Shaping a small helical binder for a bacterial NTF2 family protein

The target is a bacterial protein of the nuclear transport factor 2 (NTF2) family, or possibly one domain of it. The binding site is a mostly helical surface, with adjoining loops and a bit of strand, and the binder is a 70-residue miniprotein that lays its second and third helices across it.

Target sequence: MSIQKMKEMFREMVISKNAALIPYYYHQEFLLYTNEQVTNYDEFLRSHQKYYATDIQYNVAYDEEAWVEQGNKLAGRVFITTSTKDTPPQKIEVILIAHYREDKLYRLWELTYPDWSKLPAFKE

Starting binder sequence: GLEEFLKSEKELRTEEEFKAYSREAQRVYEELKAAGGSDEELDAVAEDIDYNAAIFDREKRRREREEREQ

A model of the two together, with the target as the first chain:
Amino acid sequence: MSIQKMKEMFREMVISKNAALIPYYYHQEFLLYTNEQVTNYDEFLRSHQKYYATDIQYNVAYDEEAWVEQGNKLAGRVFITTSTKDTPPQKIEVILIAHYREDKLYRLWELTYPDWSKLPAFKE
Amino acid sequence: GLEEFLKSEKELRTEEEFKAYSREAQRVYEELKAAGGSDEELDAVAEDIDYNAAIFDREKRRREREEREQ
Repeated sequence: MSIQKMKEMFREMVISKNAALIPYYYHQEFLLYTNEQVTNYDEFLRSHQKYYATDIQYNVAYDEEAWVEQGNKLAGRVFITTSTKDTPPQKIEVILIAHYREDKLYRLWELTYPDWSKLPAFKE
Repeated sequence: GLEEFLKSEKELRTEEEFKAYSREAQRVYEELKAAGGSDEELDAVAEDIDYNAAIFDREKRRREREEREQ
């Protein structure tokens, strides 16, 4: 696990919209805590298969000064920009804490601004 | 299509081979969804992904263990 591994996941899974890489990067016991919601591995996989099959495009930028890493734990500040052909880019600030197990994401705590789940692109 | 994808033999020894498989799996999912595929058909793709990822993962760990013990 490392900052580099998380950046790889953002490049190869998120930016490239490839949900089939979820089991490569995420532990099967994965839990996501984001904006007062808890999502397990199966829910995470299914939702991302759905989102990545839409016209939403993703870009990711990193606050390189905000990274903290110790052992199997990582914290960071990233910016995800989403867009569709019908909407202007929407920038989402993400503060995250990640725990790795067996070289895969085991737990992820996120706060996003704005709350990504309330953005129109994700309400289908 | 889906039946051909599910029945294909996947030889996933390297990370590059697994990532190439992942791109094909994502493409199959997208085509199924655009064609109005049922939830059961879409789930079959997800199950294939989980199955092949588990096998790849176990083989990768086995190889890494053997290399450390040499």

On the target, A19, A20, L21, P23 and Y24 form a largely nonpolar patch. Around it lie the acidic E8 and E12, a loop bearing K17 and N18, a helix bearing Q49, Y52 and A53, and a charged stretch from E102 to K104.

All structures and outcomes here are computed, not measured. Each step is compared with the parent sequence, meaning the best design so far, and its substitutions are carried forward only if they improve on it.

Step 1 makes two substitutions in the binder's second helix, K19→H and S22→A. K19 forms salt bridges with target E8 and E12 and rests against Y24, while S22 hydrogen-bonds to target N18 and touches A20 and L21. The pair seems highly unfavorable to predicted binding. The variant cannot be placed reliably on the target, so there are no new contacts to read. Losing the lysine's charge or the serine's hydroxyl could be responsible, and this step cannot separate them.

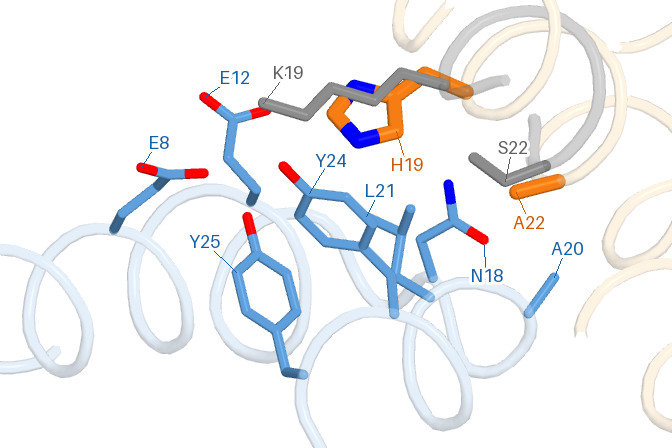
K19→H and S22→A, with old side chains in gray, new ones in orange, and target residues including E8, E12, N18 and Y24 in blue. Dashes in these pictures mark polar contacts in a single prediction; the text follows the consensus of the predictions, so the two can differ.

Step 2 makes one change to the binder, Y29→H, replacing a second-helix tyrosine that leans on target Q49. The predicted outcome is a steep decline in binding. Again no trustworthy arrangement emerges. Histidine is smaller and more polar than tyrosine and may cover this target helix less well.

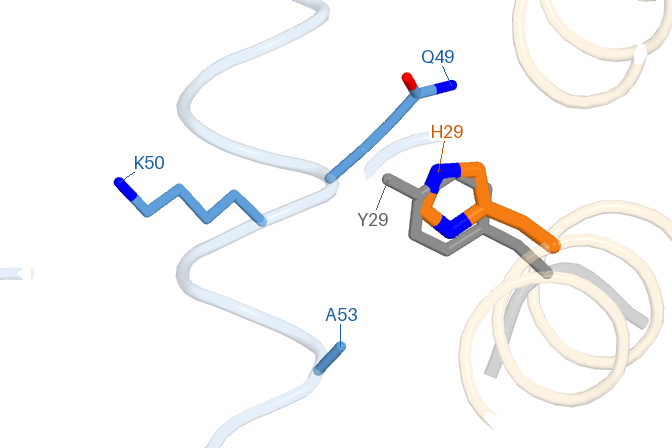
Binder Y29→H beside target Q49, K50 and A53.

In step 3, E30→R reverses the charge of the next binder residue, which touches target A53. The substitution is expected to raise affinity, and it joins the parent sequence. The arginine keeps that contact and hydrogen-bonds to the backbone of target K17 and Y52. Its long side chain can donate hydrogen bonds to carbonyl oxygens, as glutamate cannot. This apparently outweighs both the nearby positive charge of target K17 and the loss of a salt bridge between binder R61 and target E102.

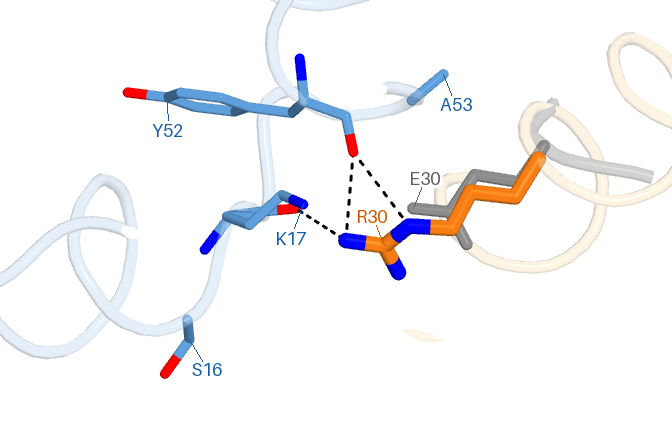
Binder E30→R with target S16, K17, Y52 and A53.

In step 4 the binder is altered by F18→L, at a second-helix position lying against target Y24. Its modelled grip loosens. Leucine still reaches Y24, but binder K19 loses its salt bridge to target E12. A broad aromatic ring probably fits beside the tyrosine better than a short, branched side chain.

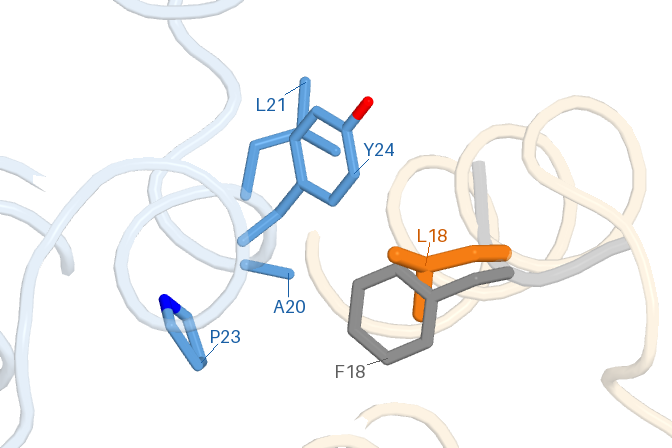
Binder F18→L near target A20, L21, P23 and Y24.

Step 5 tries E15→Y in the second helix, where the glutamate both touches target Y24 and hydrogen-bonds to it. Should this be adopted, the target is predicted to be held far more weakly. The new tyrosine still contacts target Y24 but hydrogen-bonds to Y25 instead, and binder K19 loses its hold on target E8 and Y24. The bulky ring seems to disturb its neighbor while removing a good hydrogen-bond acceptor.

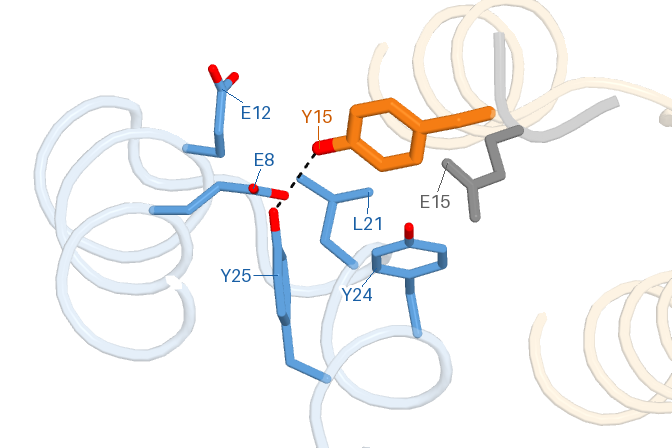
Binder E15→Y among target E8, E12, Y24 and Y25.

Step 6 returns to Y29→H, now with R30 in the binder and the tyrosine touching both Q49 and A53 of the target. The change badly hurts predicted binding. Histidine reaches only Q49, binder R30 also slips off target A53, and binder K19 loses its salt bridge to target E12. Together with step 2, this suggests that the larger ring helps seat this end of the helix.

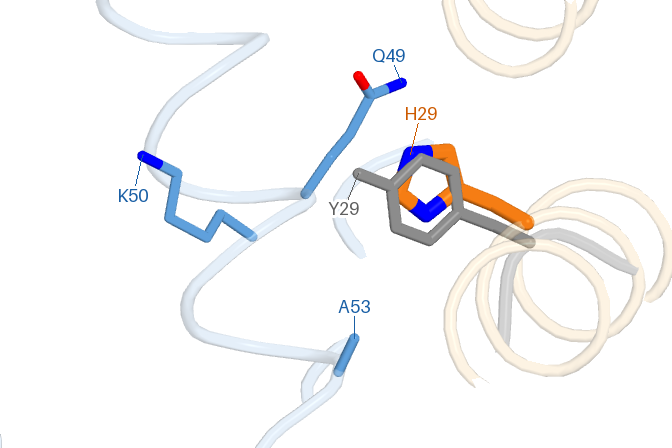
Binder Y29→H facing target Q49, K50 and A53.

Step 7 is Q26→S. This second-helix glutamine lies against target N18 and hydrogen-bonds to the backbone of A19. Placed in the parent sequence, serine seems unfavorable to computed binding. It still touches target N18 but bonds to the backbone of K17 instead, while binder D43 and D50 lose their links to target R46 and Y41, respectively. The shorter side chain may shift how the whole binder sits.

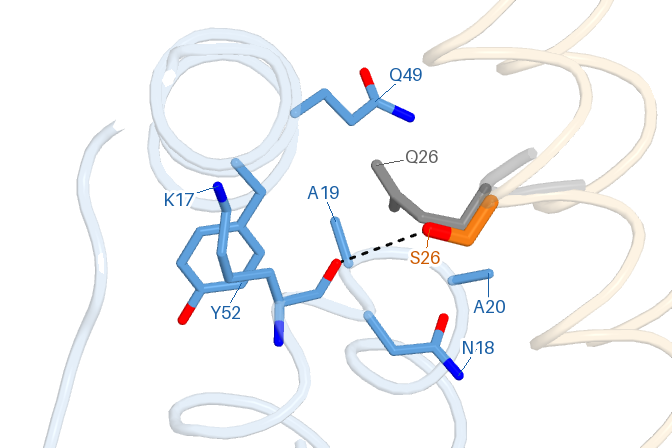
Binder Q26→S with target K17, N18, A19 and A20.

Step 8 makes two changes to the binder, E15→L and A53→Q. E15 hydrogen-bonds to target Y24, and the binder's own A53, on its third helix, sits against target P23. The predicted outcome is a large decline, and the modelling finds no dependable placement. Leucine cannot make the hydrogen bond, and glutamine may crowd the proline, but neither can be blamed alone.

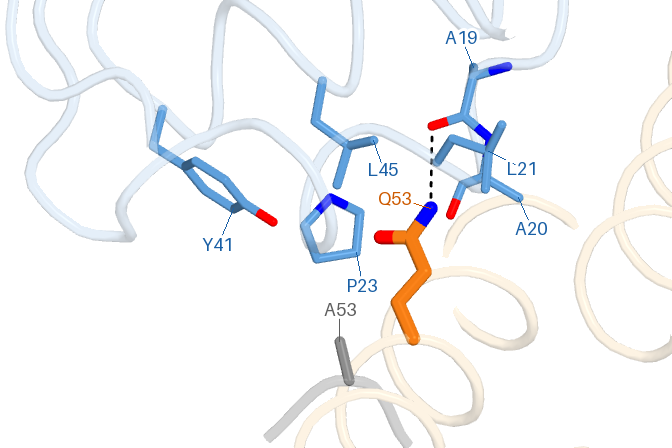
Binder A53→Q near target A20, P23, Y41 and L45.

In step 9, E15→D shortens the binder's hydrogen-bonding partner for target Y24 by one carbon. This is expected to raise affinity, and D15 enters the parent sequence. Aspartate keeps both the bond and the contact with Y24. Elsewhere, binder Q26 gains a hydrogen bond to the backbone of target A20, binder K33 takes over from R30 against target A53, and binder D50 loses its bond to target Y41. A shorter, less flexible acid may make the same interaction with a better fit.

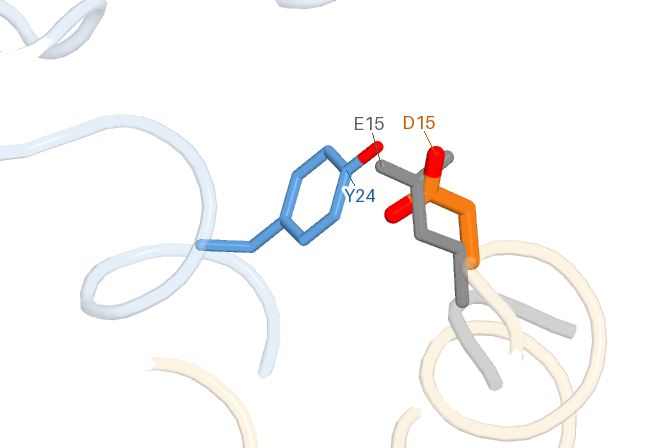
Binder E15→D next to target Y24.

In step 10 the binder is altered by D15→M, replacing that aspartate at target Y24. Its predicted grip loosens drastically, leaving no reliable picture of the complex. Methionine, like the tyrosine and leucine tried here, lacks a carboxylate, which suggests that an acid accepting a hydrogen bond from Y24 is what suits this position.

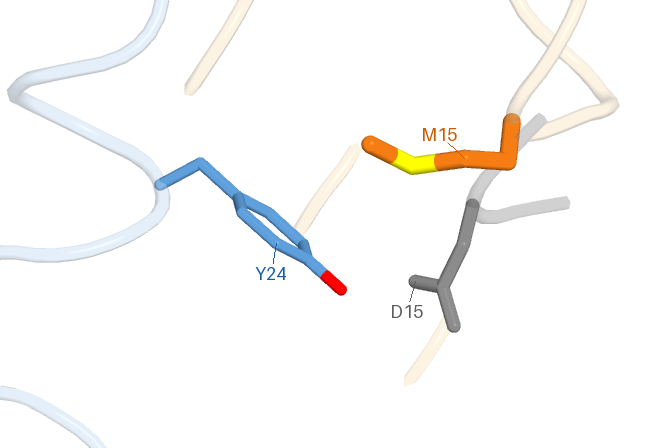
Binder D15→M next to target Y24.

Step 11 tries S22→D, where the binder's serine bonds to target N18 and nestles against A20 and L21. Should it be adopted, the target is expected to be held much more weakly. The variant's position is too uncertain to assign contacts. A likely problem is that a larger, charged group would have to shed its water against nonpolar side chains.

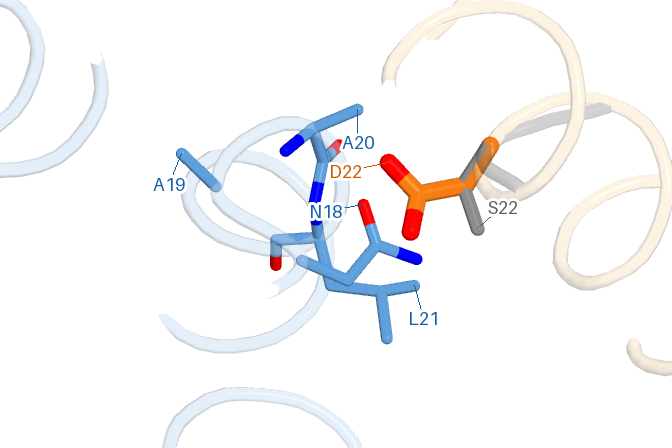
Binder S22→D, overlaid on the parent's pose, with target N18, A19, A20 and L21.

Step 12 pairs D43→E with F56→L on the third helix. D43 only grazes target R46, and F56 rests on target Y24. The change is roughly neutral for predicted binding and is not kept. E43 forms a salt bridge with target R46, and L56 maintains the Y24 contact. Binder D50 regains its bond to target Y41 but nears the like-charged D42, and binder K33 leaves target A53. Both substitutions may be tolerated, or their effects may cancel.

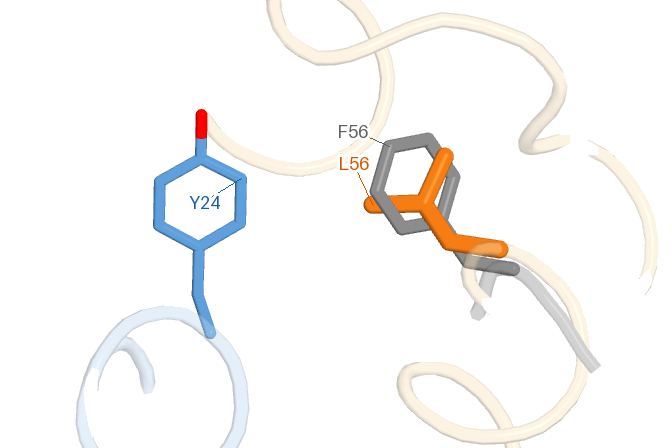
Binder F56→L beside target Y24.

Step 13 combines A46→W and I49→V, also on the third helix. A46 has no lasting contact with the target, while I49 touches target A20 and P23. The pair seems favorable to predicted binding, and both pass into the parent sequence. Tryptophan spreads over target A19, A20 and Q49, and valine keeps only A20. Binder Q26 loses its bond to target A20, and binder Y29 comes off target Q49. The large ring plausibly buries more surface while valine makes room, though neither substitution is tested alone.

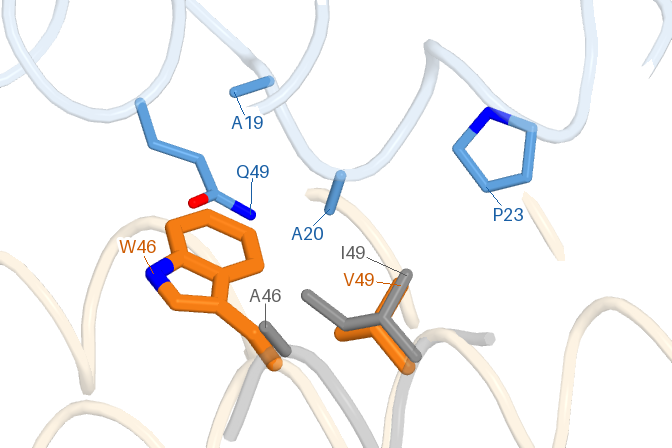
Binder A46→W and I49→V with target A19, A20, P23 and Q49.

Step 14 changes the binder by S22→A and W46→Q, replacing the hydroxyl bonded to target N18 and the ring covering target A19, A20 and Q49. The computed outcome is a decline in binding. A22 still touches target A20 and L21 but has no hydrogen bond, and Q46 contacts target L45 and bonds to Q49. Binder Q26 and Y29 recover the contacts lost in step 13, which apparently cannot make up for the missing hydroxyl, the missing ring, or both.

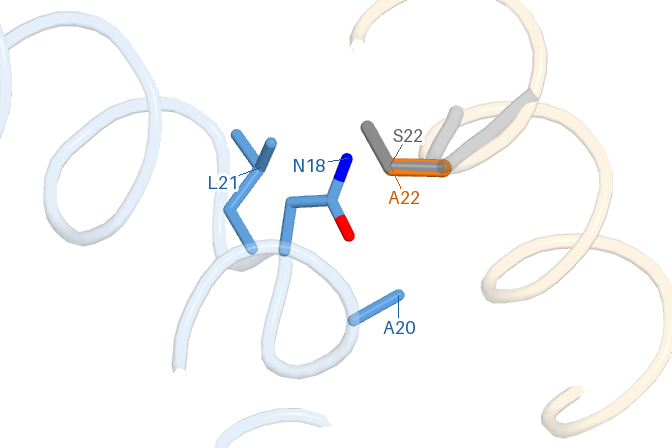
Binder S22→A with target N18, A20 and L21.

In step 15, K19→W replaces the binder lysine that pairs with target E8 and lies along Y24. The substitution is expected to lower affinity. Tryptophan touches target E8, E12 and Y24 but cannot form a salt bridge. Beside these glutamates, positive charge probably counts for more than extra surface.

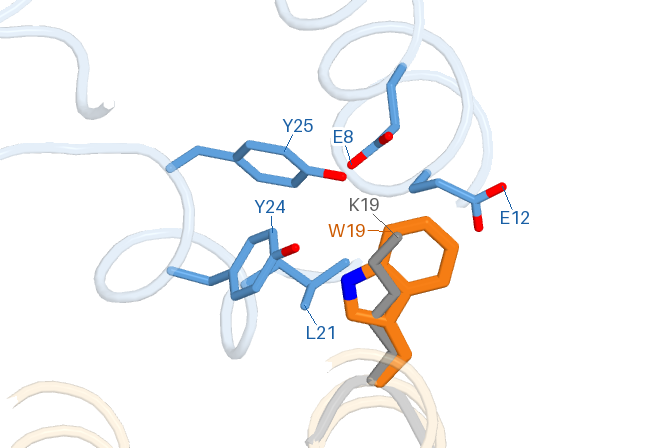
Binder K19→W among target E8, E12, L21 and Y24.

In step 16 the binder is altered by F18→M and W46→M. Here F18 touches target L21 and Y24, and W46 covers target A19, A20 and Q49. The modelled grip stays about as it was, so the parent sequence stands. M18 retains target Y24, and M46 reaches target A20, P23 and L45. Binder S22 switches its bond from target N18 to the backbone of A20, and binder R23 gains a salt bridge with target E12, while binder R30 and V49 let go of target Y52 and A20, respectively. These gains and losses may balance.

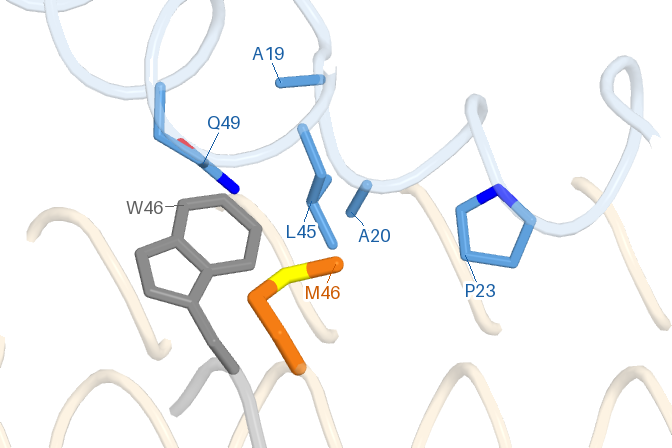
Binder W46→M near target A20, P23, L45 and Q49.

The best design of the series is the one from step 13, carrying E15→D, E30→R, A46→W and I49→V. It is predicted to bind far better than the starting design, and its interface is modelled with confidence.

Final binder sequence: GLEEFLKSEKELRTDEEFKAYSREAQRVYRELKAAGGSDEELDAVWEDVDYNAAIFDREKRRREREEREQ

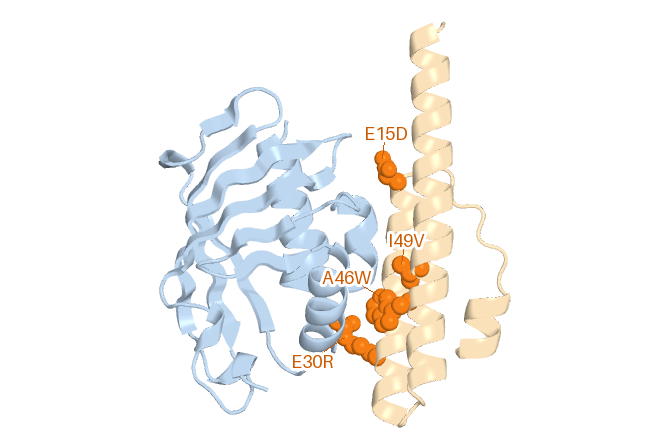
The final complex, with the target in pale blue, the binder in pale orange and the side chains that differ from the start as orange spheres.

The predictions favor a binder that covers the target's nonpolar patch from A19 to Y24 and matches the polar groups around it. On the binder's second helix, that means a short acid at 15 to bond with target Y24, phenylalanine over leucine at 18, and a positive charge at 19 facing target E8. Farther along, they favor a small serine at 22 beside target N18, a glutamine at 26 that reaches the backbone of target A19, tyrosine over histidine at 29, and arginine at 30 for the backbone of target K17 and Y52.

On the third helix, they favor tryptophan at 46 together with valine at 49 over target A20. Binder A53 and F56 rest on target P23 and Y24, and binder D57 and R61, which are never varied, pair with target K104 and E102. Methionine at 18 and 46 and leucine at 56 appear tolerable, though only tested in pairs. The substitutions to avoid, as the predictions have it, are those that remove the acid at 15, trade the charge at 19 for bulk, put an acid at 22, or shrink the side chains at 26 and 29.